# Editing a nanobody against a HIRAN domain-containing protein

The target is a HIRAN domain-containing protein from Azospirillum argentinense.

Target sequence: MFEFAILAWKIDYSFTSNPGRFARGPYEEYQHLEVITRLVRPVRHAGKTVTVVLLGKRGTDAILNAPERSADTAPHVGTLTMRGEHRQYLGALPATAVWGLVAALGADKVRAITMNGTALSRGSASIHWISFTDALEPDEDPA

Starting nanobody, numbered sequentially along the chain: EVQLVESGGGVVQPGGSLRLSCVASRITIGNNVIAWYRQTPGNQRDWLATIAQRRSPEYADSVKGRFTVSRDNAKNTVYLQMNSLRPEDTALYYCRDEINSYWGQGTLVTVSS

The predicted pose of the binder on its target:
């Protein structure tokens, strides 16, 4: 379990016609939400700055309704890299979810990110669960 | 579906250079986020570099200053220029579409004295 406090964020958006033979449709969107965070848990990594990059993916039905992957490829939502000074989460969400997050961030209603996935191996983890909340759970050491 | 095909791997001596190519179909690489990874036997794939629209490329500390990612939109191709190669750079190199979660097949780089 990884837990992050949000420090700052920015959004880059572009809307583009697709003039080439490589395009799958006449238009494409590009959404790049960058969230600057401080890791809170696990404690051995606490205090480190981590950039959470959230990319908007078009075609939500195709993502959500895709057939189950083979036994060798468990589904995951992104990669967390905690190696040295380069610390980054890189993953994609449905484009509509990215806009919902931008609105919630702008309204100060999302202040924390939590993730779960594989253990860090060579400084990286595959993440299969990501959540956005208004606050981190307090560090409960009962008085 | 999205296809990514890596090429340009081979055997090179320490201190040498190679340029890897990742040719894409069914996406426009100029409107995408493409990353390079490498894998050694028994390990998971390690992130190396990312190229995205309207942003400076990002690099893992282990390759910063030696590797350069670039793209050619007309060829729908992303490149990884690898300089000052070391024996520890020996690996299978992959490109990945970070938006759609597709991997290429990989290209082998061997750095041997």

All structures here are computed, so every effect on binding is a prediction rather than a measurement.

## The binder's CDR loops

Trial 1. How does V33E+R55F compare in affinity with the parent, the best design so far?

Result: It is predicted to fall short. In the parent, binder Val33 rests on target Tyr30 and Leu55, while binder Arg55 forms salt bridges with target Asp12 and Glu34 and a hydrogen bond with His32. The variant has no reliable pose, but removing those bridges and putting a charge against a nonpolar patch could both hurt.

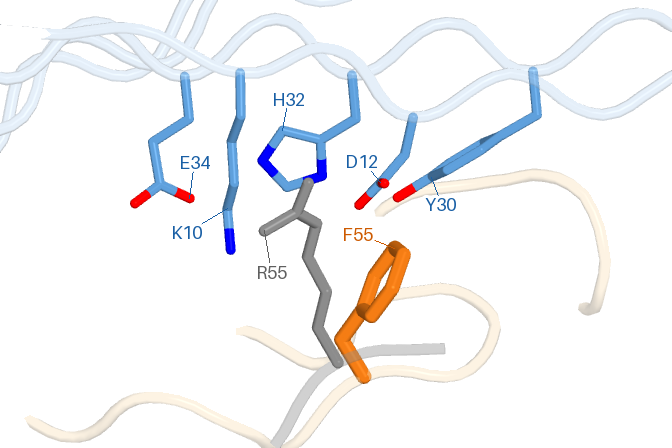
R55F laid onto the parent's pose near target Asp12, His32 and Glu34, with the old side chain gray, the new one orange and target residues blue. In every panel, a dashed line is a polar contact in that particular model; the text goes by what most predictions agree on, which may be fewer bonds.

Trial 2. Is I27V+A52I an upgrade over the parent?

Result: No, it is a predicted downgrade. Binder Ile27 shares a backbone hydrogen bond with target Phe22, and binder Ala52 grazes target Tyr30. Valine could make the same backbone bond, and the variant's placement is uncertain, so the contacts leave the loss unexplained.

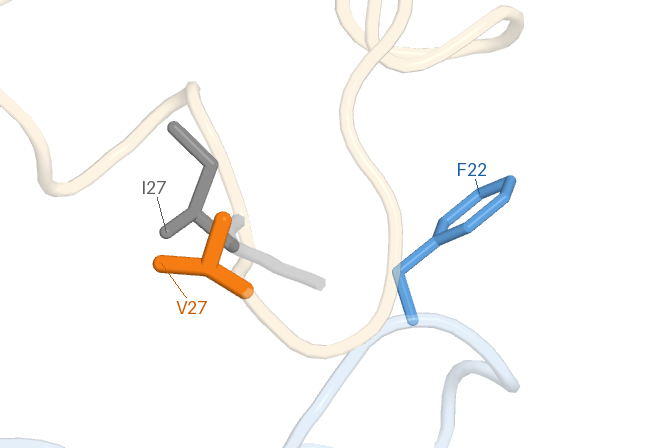
I27V beside target Phe22.

Trial 3. What happens to binding with V33W+E98L?

Result: Predicted binding decreases. Binder Val33 sits against target Tyr30 and Leu55, and binder Glu98 against target Leu90. Leucine seems a reasonable partner for Leu90, whereas tryptophan may overfill the valine's space, but there is no dependable pose to confirm this.

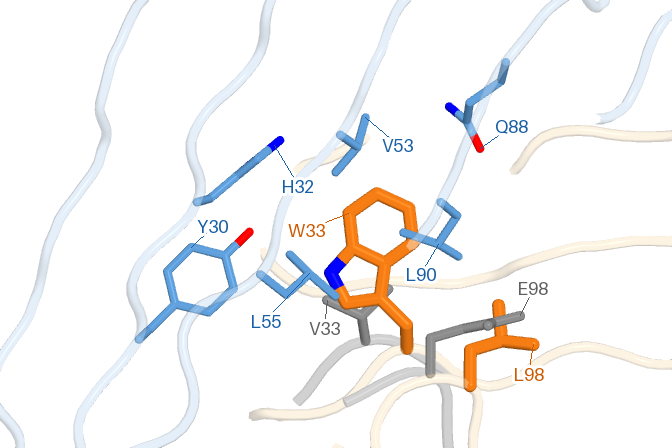
V33W+E98L among target Tyr30, Leu55 and Leu90.

Trial 4. How does T28S+I29L measure up to the parent?

Result: Its computed affinity falls short. In CDR1, Thr28 brushes target Asn18, Phe22, Ala23 and Glu28, while binder Ile29 has no lasting contact. Even these mild edits leave the pose uncertain, perhaps because the original residues help shape the loop.

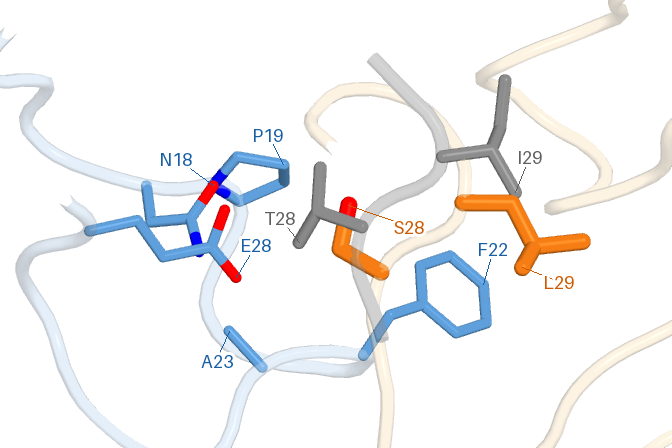
T28S+I29L near target Asn18, Phe22, Ala23 and Glu28.

Trial 5. Is Y59K+N100R an upgrade for binding?

Result: No, it is modelled as a downgrade. Binder Tyr59 lightly touches target His86, as binder Asn100 does target Arg24 and Lys57. An arginine might be repelled by those positive neighbours, though the new contacts cannot be established.

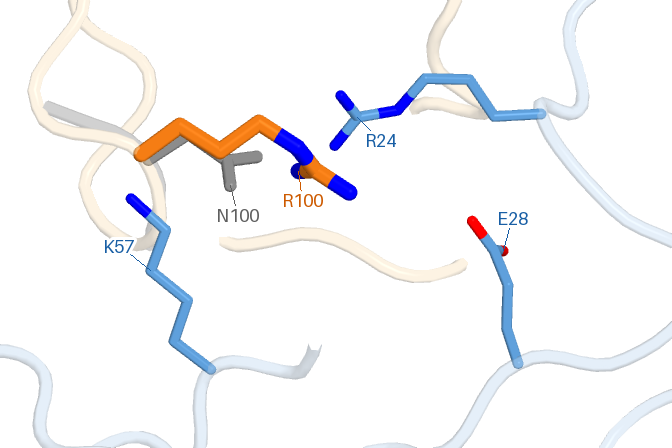
N100R laid onto the parent's pose near target Arg24, Glu28 and Lys57.

Trial 6. What does E58H+I99N do to binding?

Result: Binding is expected to decrease. Binder Glu58 only skims target His86, but binder Ile99 lies against target Leu55 and Lys57. The variant cannot be placed reliably; polar asparagine plausibly gives up the isoleucine's hydrophobic packing.

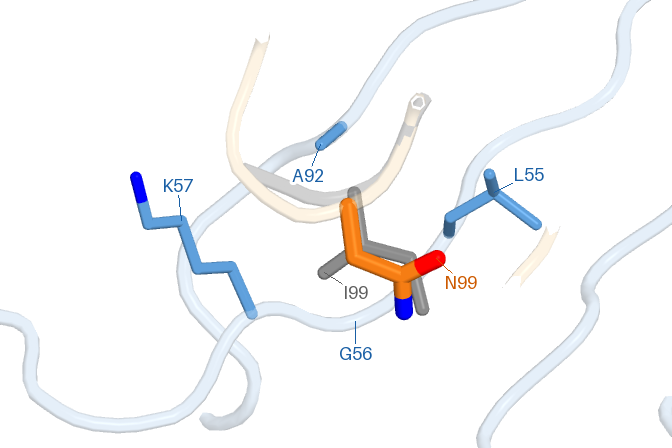
I99N laid onto the parent's pose near target Leu55, Lys57 and Ala92.

Trial 7. How does I27Y+Q53W compare with the parent?

Result: It is predicted to fall short, so the starting design remains the parent. There, binder Ile27 bonds to the backbone of target Phe22, and binder Gln53 hydrogen-bonds to target Ser14 while leaning on Tyr30. The large aromatic replacements may be hard to accommodate, but no trustworthy pose shows where they go.

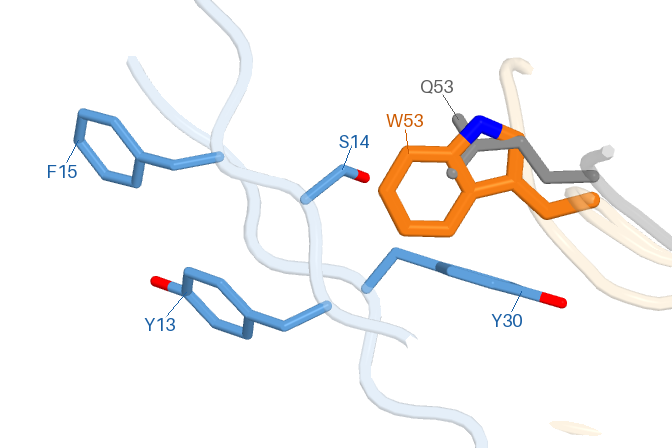
Q53W laid onto the parent's pose near target Ser14 and Tyr30.

## Target Leu90 and the surrounding surface

Trial 8. Is E98V+Y102V an upgrade over the parent?

Result: Yes, it is a predicted upgrade and becomes the parent. In CDR3, Glu98 meets target Leu90, whereas valine there also reaches Leu55 and Gly91. Binder position 102 has no steady contact before or after.

The framework gains too: binder Tyr37 and Asp46 hydrogen-bond to target Thr79 and Ser124 respectively, and binder Trp47 settles on target Gln88. Replacing a charge with a nonpolar group beside the leucines is a likely benefit, although neither edit is tested alone.

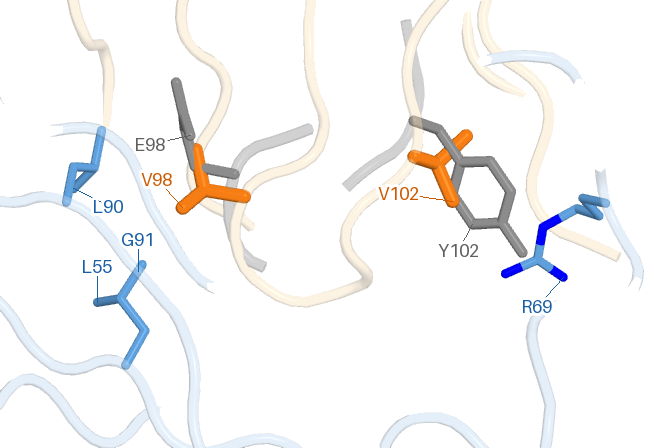
E98V+Y102V with target Leu55, Arg69, Leu90 and Gly91.

Trial 9. What happens to binding with Q53E+R96N?

Result: Predicted binding stays about the same, and the parent is kept. Binder position 53 lets go of target Ser14 and Tyr30, and position 96 loses its faint contacts with target His76, Thr79 and Leu90. Meanwhile, binder Trp103 comes to rest on target His76. The lost contacts may be dispensable, or this gain may offset them.

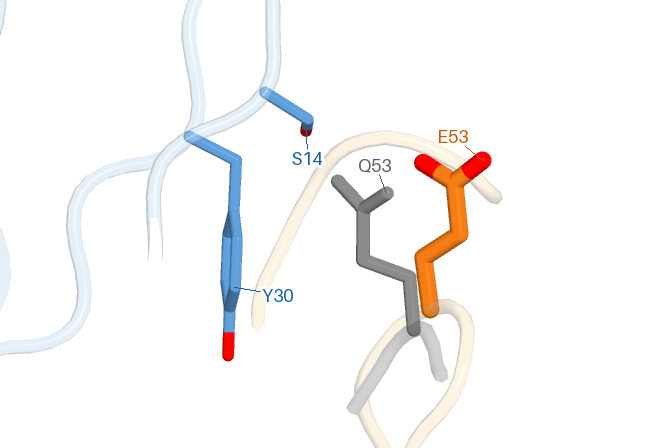
Q53E near target Ser14 and Tyr30.

Trial 10. How does I27V+T50V compare in affinity with the parent?

Result: It falls short in the prediction. Binder Val27 keeps the backbone bond to target Phe22, and binder position 50 goes from grazing target Gln88 and Leu90 to packing against Leu90. Elsewhere, binder Gln44 loses hydrogen bonds to target Ala119 and Ser126. The nanobody may sit slightly differently, but the contacts at the edited sites do not explain the decline.

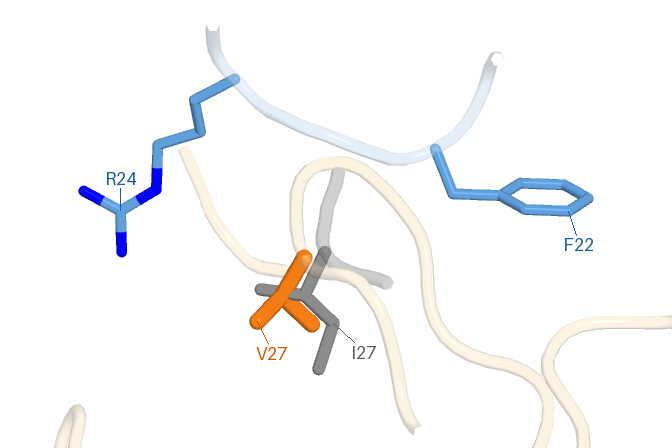
I27V near target Phe22 and Arg24.

Trial 11. Is R96K+V98K an upgrade for binding?

Result: No, it is a large predicted downgrade, with no dependable pose. Binder Arg96 has only glancing contacts, and lysine preserves its charge. Binder Val98, however, nestles against target Leu55, Leu90 and Gly91. Since a variant carrying R96N is tolerated, suspicion falls mainly on the long, charged Lys98 at this hydrophobic patch.

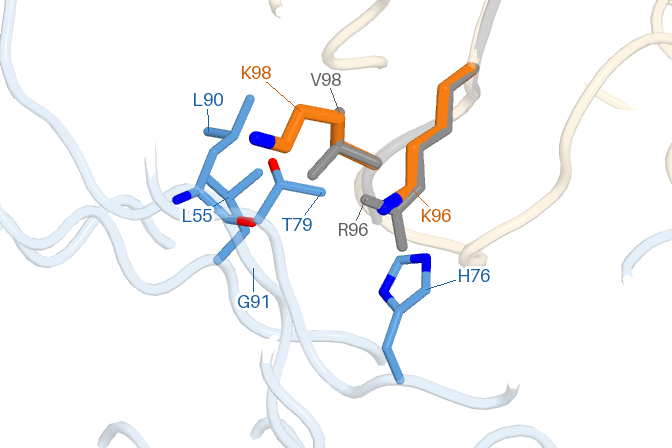
R96K+V98K laid onto the parent's pose near target Leu55, His76, Thr79 and Leu90.

## Target Phe22, Tyr30 and His32

Trial 12. What does A52Y+Q53L do to binding?

Result: Predicted binding increases greatly, and both edits are carried forward. In CDR2, Ala52 scarcely reaches target Tyr30, while its tyrosine replacement lies against target His32. Binder Leu53 keeps the glutamine's packing on target Tyr30 but cannot make its hydrogen bond to Ser14.

Binder Thr28 and Ile99 gain contacts with target Gly20 and Tyr30 respectively. Better coverage of the target's aromatic rings probably outweighs the apparent costs: binder Ile27 loses its bond to target Phe22, and binder Glu58 approaches the like-charged target Glu34.

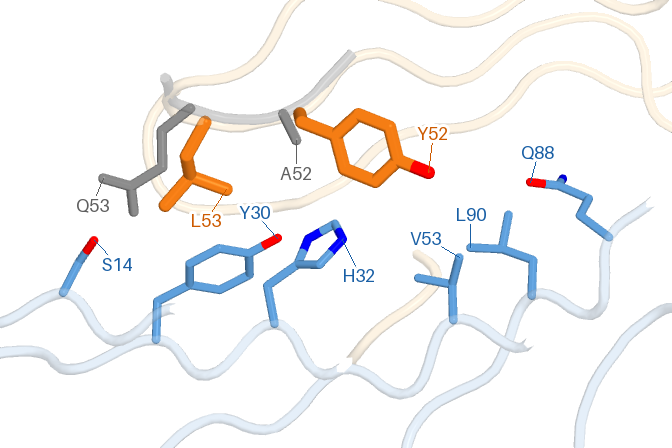
A52Y+Q53L near target Ser14, Tyr30 and His32.

Trial 13. How does R26Y+R54G compare with the new parent?

Result: Its predicted affinity matches closely, so the parent stays. Binder Tyr26 packs against target Phe22, which the arginine only brushes, and binder Gly54 gives up a slight contact with target Ser14. Binder Asp61 also stops packing against target Glu85. These changes may be minor, or may cancel out.

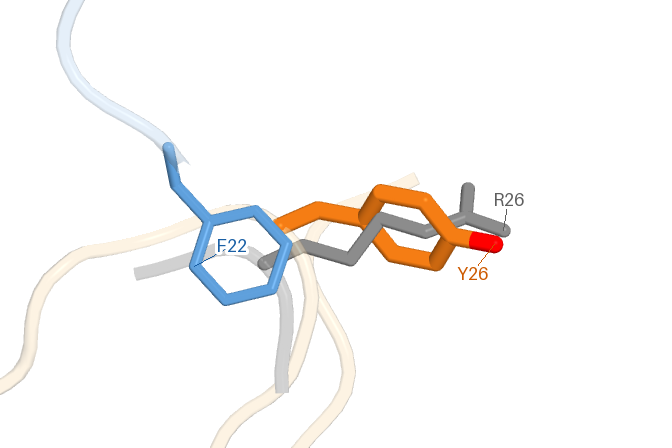
R26Y beside target Phe22.

Trial 14. Is Y52F+I99V an upgrade over the parent?

Result: No, it is a large computed downgrade. Binder Phe52 still lies on target His32, without the tyrosine's hydroxyl. The shorter binder Val99 keeps target Leu55 and Lys57 and picks up Thr60 and Ala92, but loses Tyr30.

Binder Glu58 gains a hydrogen bond to target His86, while binder Asp61 and Trp103 lose their packing on target Glu85 and His76. The missing hydroxyl or the lost reach to Tyr30 could matter, but this trial cannot separate them.

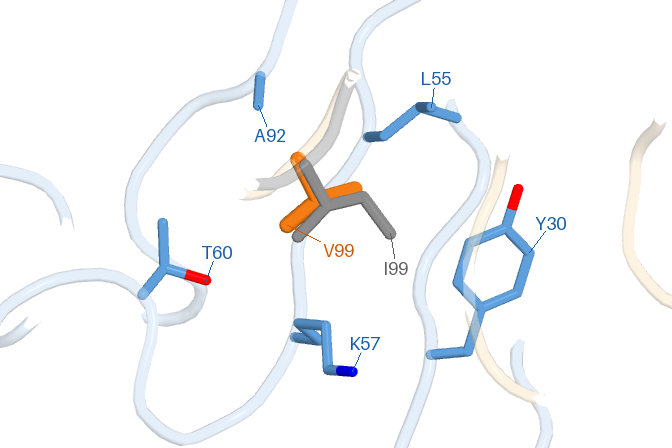
I99V among target Tyr30, Leu55, Lys57, Thr60 and Ala92.

## Target Lys57 and His76

Trial 15. What happens to binding with N32S+S101N?

Result: Modelled binding increases, and both edits are kept. In CDR1, Ser32 gives up the asparagine's hydrogen bond to target Lys57. In CDR3, Ser101 only grazes target His76, whereas the longer asparagine hydrogen-bonds to its backbone.

Binder Arg96 also bonds to the backbone of target Leu90, and binder Trp103 meets target Thr79, though binder Gln44 loses hydrogen bonds to target Thr118, Ala119 and Ser124. Firmer anchoring around CDR3 may explain the gain, but the credit belongs to the pair.

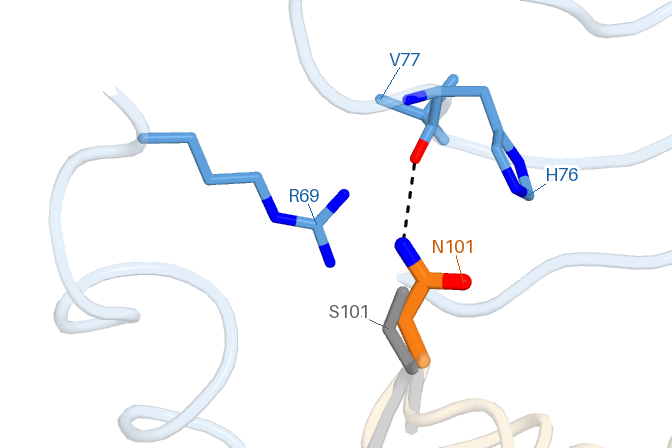
S101N near target Arg69, His76 and Val77.

## The whole interface

The best design carries N32S+A52Y+Q53L+E98V+S101N+Y102V and is predicted to bind far better than the start, with a confidently modelled interface.

Final sequence: EVQLVESGGGVVQPGGSLRLSCVASRITIGNSVIAWYRQTPGNQRDWLATIYLRRSPEYADSVKGRFTVSRDNAKNTVYLQMNSLRPEDTALYYCRDVINNVWGQGTLVTVSS

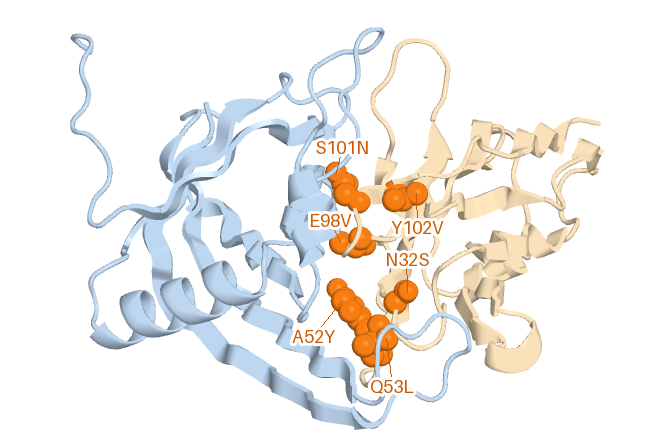
The final complex, with the target pale blue, the binder pale orange and the side chains that differ from the start as orange spheres.

What does this target want from a binder?

The predictions favor nonpolar side chains of moderate size over target Tyr30, Leu55 and Leu90, supplied by binder Val33, Leu53, Val98 and Ile99, together with Tyr52 against target His32.

Around that patch they favor matched polar partners. Binder Arg55 pairs with target Asp12 and Glu34, and binder Asn101 and Arg96 bond to the target's backbone. The framework takes part as well, with binder Tyr37 at target Thr79, Asp46 at target Arg83 and Ser124, Trp47 at target His86 and Gln88, and Trp103 at target His76 and Thr79.

The predictions disfavor variants that bring charge or great bulk to binder position 33, put charge at 98, make 99 polar or shorter, or remove Arg55. Even conservative edits at positions 27 to 29 appear only in weaker variants. Because every trial pairs its edits, these preferences for single positions remain inferences.